# Reading a minibinder's interface with a Penicillium HPt domain protein

The target was an HPt domain-containing protein from Penicillium, possibly just one domain of the full chain. Its binding site spanned a helical stretch near the N-terminus, a second stretch rich in arginine, and nearby loops.

Target sequence: MDAPTMQASREFFTNSRNGFVVYLQGLSAGETSGQDVTTIQTELRRISHRLSGWTGLLDDPNELTCSCLSDRCRNLSSIIVEVAELVTIRDGQLPVTVMKMFNMLAMQVGRLTLDGHREEDEYAQGFERMAKDEDRRWQIGSQGPDDGRAAILFGLWTRMNRTSEHGLDCTCR

Starting minibinder, 75 residues: MRELFFLAEETIESLGLDPDFMVMKEGDRVNVYKVDENDNKKLVITIYKDGRVELLEPDIEEAREIAEEIERRLR

Backbone model:
């Protein structure tokens, strides 16, 4: 492989990731763009398959990547399929709880980076900061109201961040 | 290997086949699987570290199309 191939790989990864984030952010804002449930579910399964493949890259001991990022990527691939099964459209709108799940997914996908060099990826750095702010809000609110929807959202957030070794600040590998 | 992985993903996407095929890096190989509606995976293409492309399911037209395009892009 020549030197331009390394740059092209990084660009393809970031373009794909960024496109997934834009799609998820649109859904989080209720933007279905005329898509039916089946179309939305197909797109979400497409993203899940891509995340599953990326998990393998992030696990490679020859890549300077964080194993916690691989764990989160694996978690996201599973969770996005679960969310896809919850998609319904009534009066042209997605359920508010599902839209909140898409917002959480967008933050977690947006913070993924290929080379483990977060300082070079300002897009991912922005989502890293948003994810840390979101986690802080959940920690503060952990003694909050007995709201079943909040418990479901917090459970998914916790699963998205679950790693074998570290939390949001992981820099290992 | 990273480059071969993304080459395979990009090829599948360019052919509009990414809903039905997925790419995995498994050891020193890049494997392409056909995925059915029940999430059953069938290995159809292996790409070796040296860039050799092996078509394992020649009777699957889409797999042939993917393998041929990957080979073309590797030239």
């Amino acid at each position: 492989m020549d030197a331009p191939t390394m740059q092209a790989s990084r660009e393809f990864f970031t373009n794909s990731r960024n496109g997934f984030v834009v799609y998820l952010q649109g859904l989080s804002a209720g933007e279905t763009s005329g898509q039916d449930v089946t179309t939305i579910q197909t797109e979400l399964r497409r993203i899940s398959h891509r995340l599953s493949g990326w998990t393998g890259l992030l696990d490679d001991p020859n890549e300077l990547t964080c194993s916690c990022l691989s764990d989160r990527c694996r978690n996201l691939s599973s969770i996005i399929v679960e969310v896809a099964e919850l998609v319904t459209i009534r009066d042209g709108q997605l359920p508010v709880t599902v839209m909140k799940m898409f917002n959480m997914l967008a933050m977690q996908v947006g913070r993924l980076t290929l080379d483990g060099h977060r300082e070079e990826d300002e897009y991912a750095q922005g989502f890293e900061r948003m994810a840390k702010d979101e986690d802080r809000r959940w920690q503060i609110g952990s003694q909050g109201p007995d709201d079943g929807r909040a418990a479901i959202l917090f459970g998914l957030w916790t699963r998205m961040n679950r790693t074998s070794e570290h939390g949001l600040d992981c820099t290992c590998r | 290997m990273r480059e071969l992985f993304f080459l395979a993903e990009e090829t599948i996407e360019s052919l509009g086949l990414d809903p039905d095929f997925m790419v995995m890096k498994e050891g020193d190989r890049v494997n392409v699987y056909k995925v059915d509606e029940n999430d059953n995976k069938k290995l159809v293409i292996t790409i070796y570290k040296d860039g050799r492309v092996e078509l394992l399911e020649p009777d699957i037209e889409e797999a042939r199309e993917i393998a041929e395009e990957i080979e073309r892009r590797l030239r």

Every structure and every verdict on binding here was computed, with nothing measured at the bench. A script chose the substitutions, and each variant was compared with the working design, meaning the best one so far. Residues belong to the binder unless marked as the target's.

In the starting model, the binder's first helix lay against target F12, W54 and L57, with charged side chains pairing up at either end. A binder loop met target R46, and the first two strands reached target L57, D60 and H49.

## The first helix and its surroundings

The predicted effect on affinity of L4->I, F5->H and M22->L together was detrimental. In the first helix, F5 had rested against target G53, W54 and L57, and the smaller, more polar histidine lost the tryptophan contact. Position 4 had no lasting contact either way, while L22 on the first strand settled against target H49, which methionine had only grazed. Poorer aromatic packing was a plausible cause, but this variant could not separate the three substitutions.

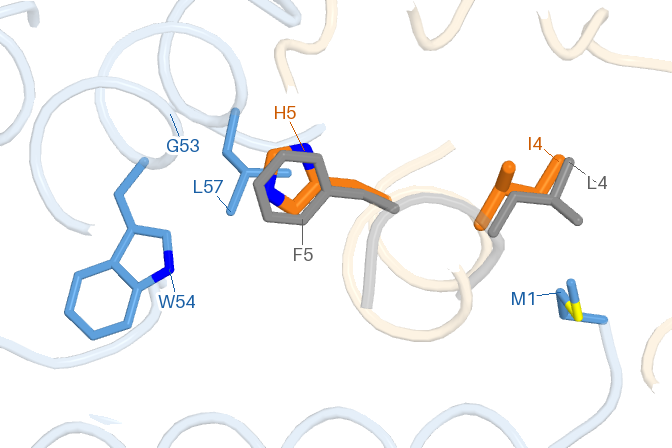
F5->H and L4->I with target M1, G53, W54 and L57, showing old side chains in gray, new ones in orange and target residues in blue. Dashes in these pictures mark polar contacts in a single prediction; the text counts only contacts that most of the models share.

The E9->H variant was compared with the working design, and its predicted binding was judged far worse. E9, midway along the helix, had lain against target F12 and R50, forming a salt bridge with that arginine and a hydrogen bond to target W54. With histidine, the binder could not be placed reliably. A mostly neutral ring presumably could not replace a carboxylate serving both polar partners.

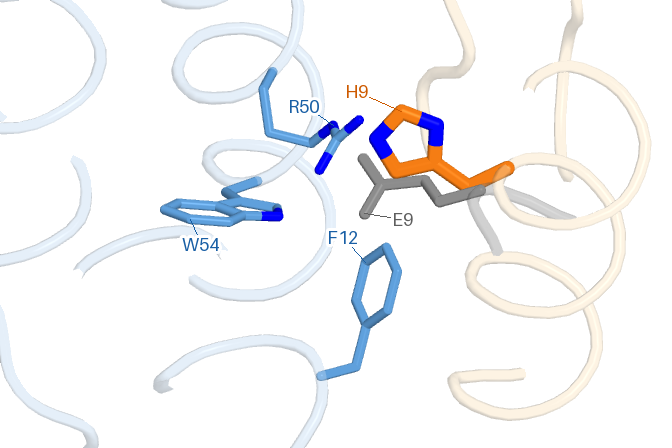
E9->H beside target F12, R50 and W54.

With E10->L, modelled binding deteriorated relative to the working design. Leucine touched target F12 just as glutamate had. Elsewhere, D39 gained a hydrogen bond to target H49, and E13 lost its salt bridge to target R50. That lost pairing may have outweighed any benefit of putting a greasier side chain next to an aromatic ring.

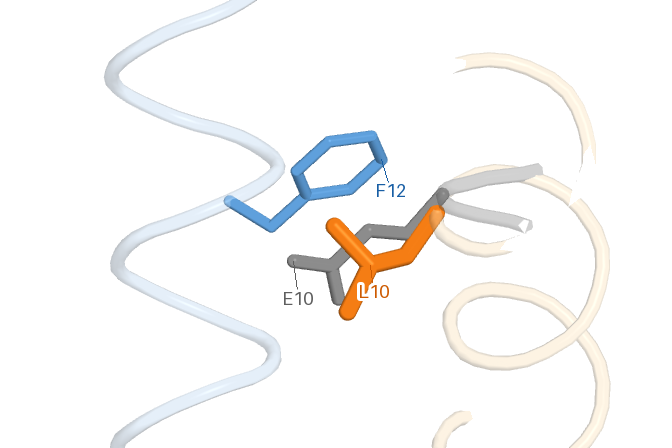
E10->L next to target F12.

The expected effect of F6->N on affinity was severely detrimental. F6 had nestled among target S9, F12, F13, L57 and L114, a largely hydrophobic pocket. The asparagine variant gave no trustworthy complex, probably because a short polar amide could neither fill that space nor make up for the water it would have to shed.

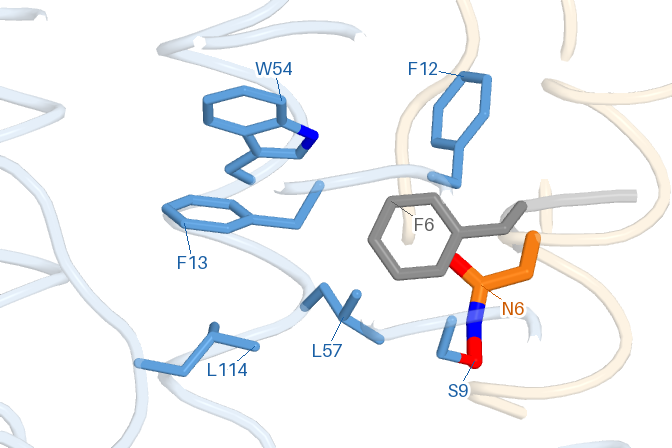
F6->N among target S9, F12, F13, W54, L57 and L114.

A variant carrying E3->H, F6->V and L74->R was judged far worse in predicted binding. E3 had leaned on target T5 and M6, F6 had filled its pocket, and L74 in the second helix had made no consistent contact. The new side chains could not be located with confidence. Losing the phenyl ring was the natural suspect, although the other two substitutions could have contributed.

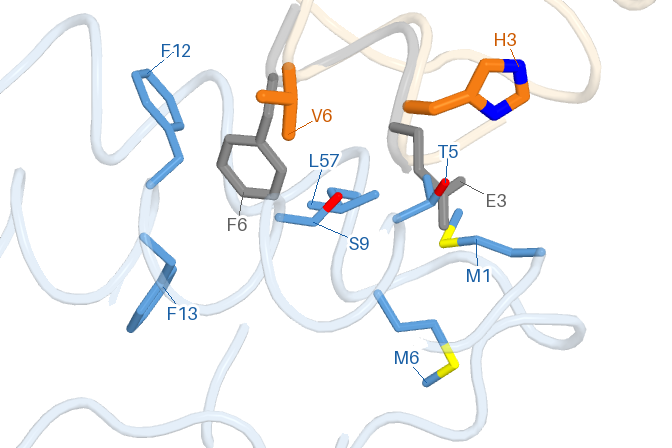
F6->V and E3->H with target T5, M6, S9, F12, F13 and L57.

For E3->F, E10->V and E13->I, computed binding deteriorated. F3 kept target T5, traded target M6 for A8 and F12, and made a backbone hydrogen bond with target S9. V10 still touched target F12, but I13 merely brushed target R50, where glutamate had formed a salt bridge. E9, D18 and V35 also lost some packing, while K25 gained some against target D60. The more hydrophobic helix face apparently did not repay those losses.

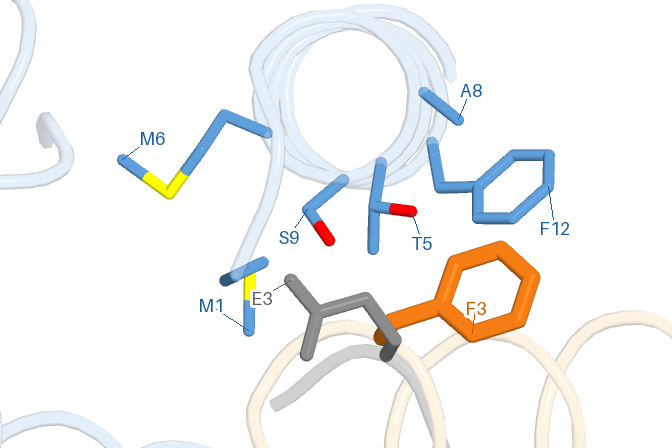
E3->F with target T5, M6, A8, S9 and F12.

The modelled effect of E9->Q on affinity was strongly detrimental. No dependable binding geometry emerged, even though glutamine is close to glutamate in size and can still form hydrogen bonds. Taken with the histidine result, this suggested that position 9 needed the negative charge itself, opposite target R50 and within reach of target W54.

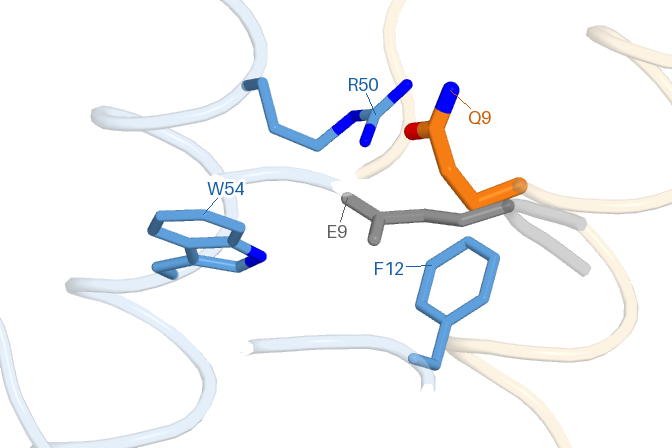
E9->Q beside target F12, R50 and W54.

The F5->M variant was weighed against the working design, and its binding was predicted to be far worse. Methionine is hydrophobic, but it is flexible and lacks the flat face that F5 had presented to target G53, W54 and L57. The model could not settle on a complex. Ring shape therefore seemed to matter here, perhaps because glycine leaves an open patch of helix for a ring to cover.

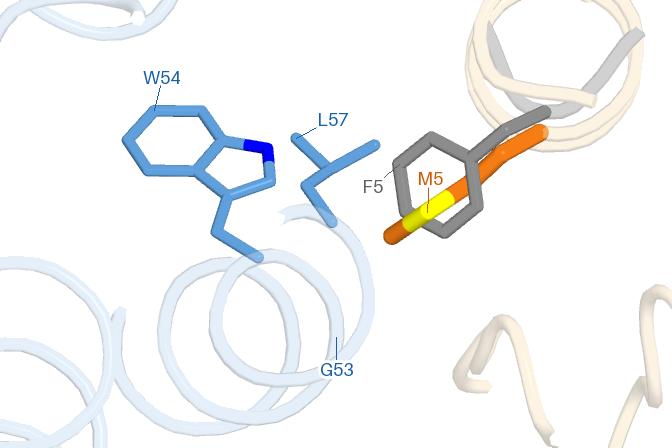
F5->M against target G53, W54 and L57.

With R2->F, E3->A and F6->Q, predicted binding deteriorated sharply. These substitutions removed the charge that R2 had paired with target E63 and D115, shortened the side chain lying on target T5 and M6, and made the pocket residue polar. Any of them could have hurt, and the resulting structure was too uncertain to divide the blame.

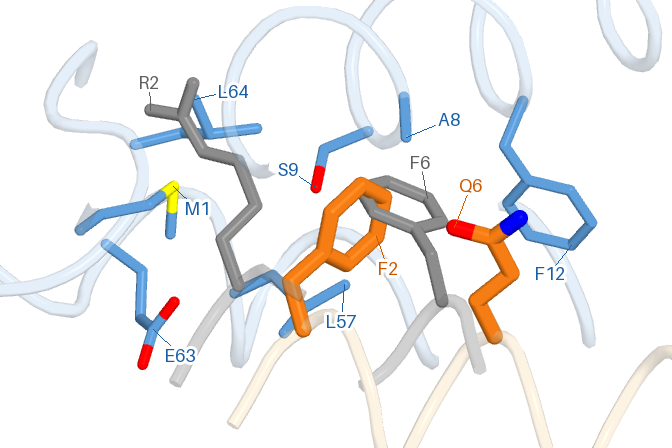
R2->F and F6->Q with target S9, F12, L57 and E63.

The combined effect of R2->V, E10->P and M22->L on affinity was predicted to be highly detrimental. Valine could not maintain the salt bridges of R2, and proline, which lacks a backbone amide hydrogen, may have distorted the helix where it met target F12. The strand substitution near target H49 was another candidate. With no reliable placement of the binder, the cause stayed unresolved.

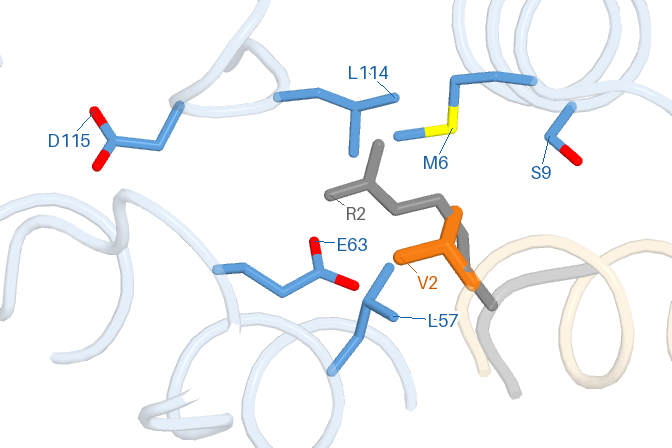
R2->V with target L57, E63, L114 and D115.

## The second strand

The V35->R variant was judged about equivalent to the working design in predicted binding and was not carried forward. Arginine preserved valine's packing against target H49 and added a hydrogen bond to it. Meanwhile, K25 picked up packing against target D60, and D18 lost its packing against target R46. The position seemed to have room for a long, charged side chain, but the extra hydrogen bond brought no clear net gain.

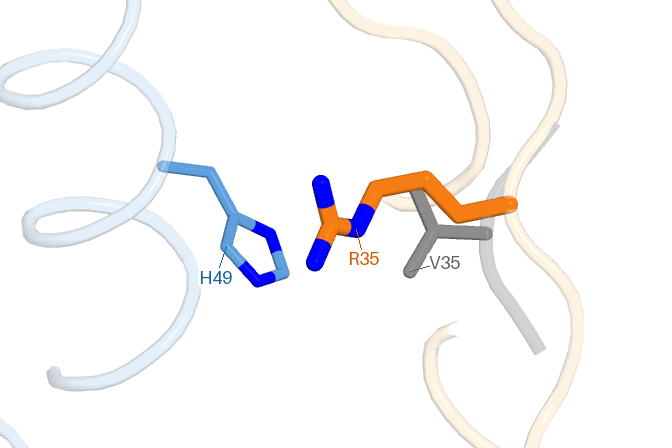
V35->R next to target H49.

## The helix face along target F12

With F6->V alone, modelled binding deteriorated steeply, and no credible complex was obtained. Valine kept the hydrophobic character but was probably too short to reach across target F12, F13, L57 and L114, and its branched shape also suits helices less well. This substitution was thus enough to cause a loss like that of the earlier triple variant containing it.

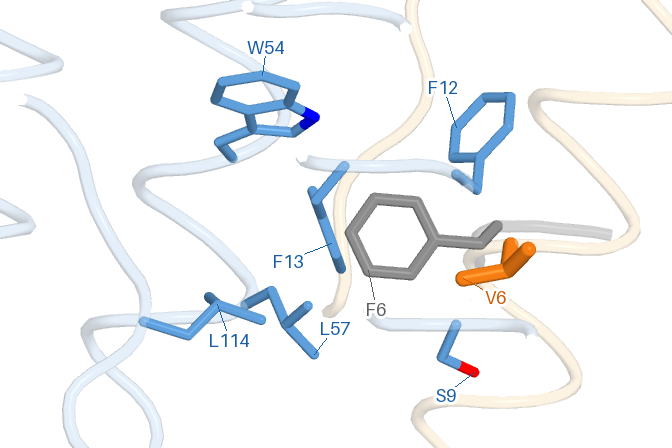
F6->V among target S9, F12, F13, W54, L57 and L114.

The computed effect of F6->Q on affinity was also severely detrimental. Glutamine reaches farther than asparagine, yet the binder again had no well-defined position. All three replacements at this site lacked a large aromatic ring, so the simplest reading was that the pocket needed both bulk and a nonpolar surface.

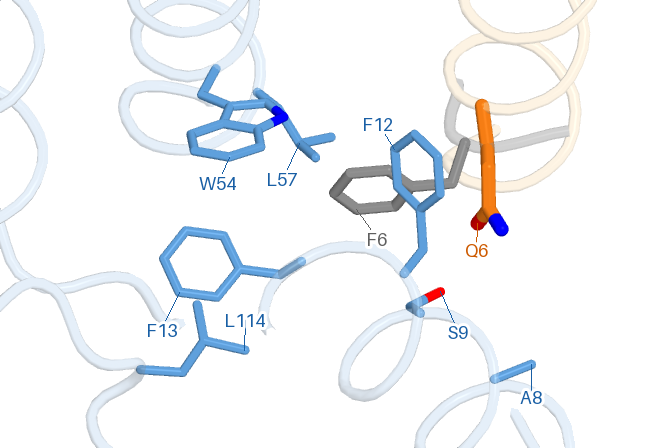
F6->Q among target A8, S9, F12, F13, W54, L57 and L114.

The E13->Q variant was set against the working design, and its expected binding was judged worse. Glutamine stayed in touch with target F12 but gave up the salt bridge to target R50. Elsewhere, K25 gained packing against target D60, D39 hydrogen-bonded to target H49, and D18 lost packing against target R46. The charge appeared useful here, though less critical than at position 9, where the same swap had cost much more.

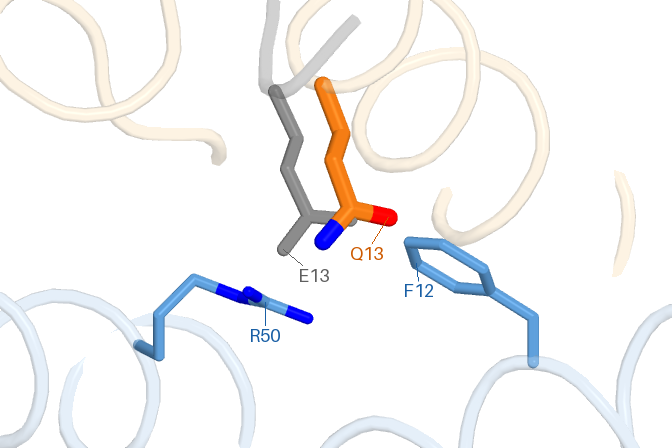
E13->Q beside target F12 and R50.

With E10->F, predicted binding improved, and this variant became the working design. Phenylalanine retained the contact with target F12 and extended to target M1. D39 gained a hydrogen bond to target H49, while D18 lost packing against target R46 but kept its salt bridge. Leucine at position 10 had not reached target M1, and that variant had lost the E13 salt bridge, so the ring's reach and fit probably mattered more than hydrophobicity alone.

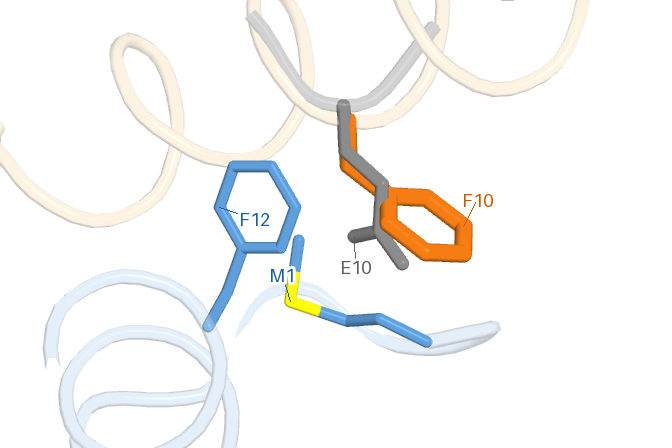
E10->F with target M1 and F12.

## The first strand and the loop before it

On the F10 background, the predicted effect of M22->L on affinity was strongly detrimental, and it was not kept. Both side chains lay against target H49, and the only contact lost was between M24 and target S52. Branched leucine may have seated the strand less well than flexible methionine, but the contacts did not explain so large a drop. The substitution might also have contributed to the two earlier losses in which it appeared.

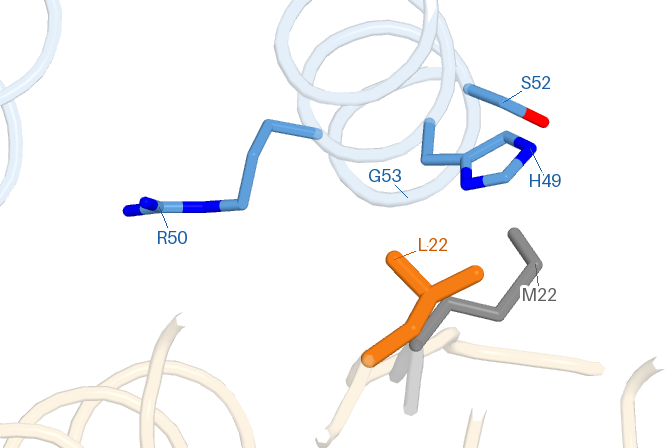
M22->L with target H49, R50, S52 and G53.

The variant combining F10->E, D18->E and K25->F was judged better in predicted binding and became the working design. Restoring E10 gave up target M1 but kept target F12. In the loop, D18 had paired only with target R46, whereas E18, longer by a methylene, lay against that arginine and formed salt bridges with both it and target R50. F25 rested on target L57 as lysine had, offering the leucine a broader nonpolar face.

Elsewhere, P19 gained packing against target T42 and a backbone hydrogen bond to target H49, while R2 lost its salt bridge to target D115 and hydrogen-bonded to the backbone of target L58. Better charge pairing and better packing were both plausible explanations, since neither E18 nor F25 was tested alone.

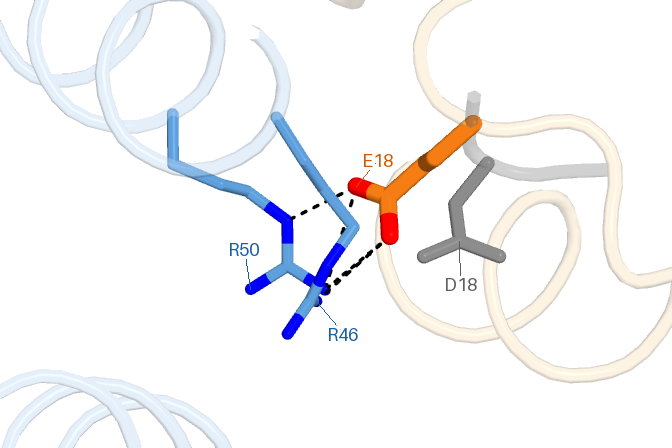
D18->E with target R46 and R50.

## The interface as a whole

The best design overall differed from the start only by D18->E and K25->F. It was predicted to bind far better than the starting design, and its interface was modelled with confidence.

Final sequence: MRELFFLAEETIESLGLEPDFMVMFEGDRVNVYKVDENDNKKLVITIYKDGRVELLEPDIEEAREIAEEIERRLR

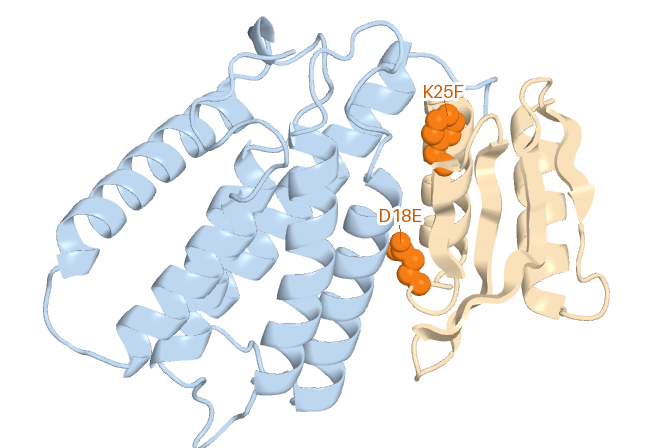
The final complex, with the target in pale blue, the binder in pale orange and the side chains that differ from the start as orange spheres.

The predictions favored an aromatic core on the first helix, with F6 in the pocket formed by target F12, F13, L57 and L114, and F5 across target G53, W54 and L57. Beside it they favored acids facing the target's arginines, above all E9 at target R50 and W54, supported by E13. The preferred design also combined a glutamate at position 18, spanning target R46 and R50, with a phenylalanine at position 25 over target L57.

The edges allowed more choice. Position 35 accepted valine or arginine, and position 10 did better with phenylalanine as a single substitution, although the best design carried glutamate there. The changes to avoid, according to the predictions, were shrinking F6 or making it polar, removing the ring at position 5, neutralizing E9 or E13, and putting leucine at position 10 or in place of M22.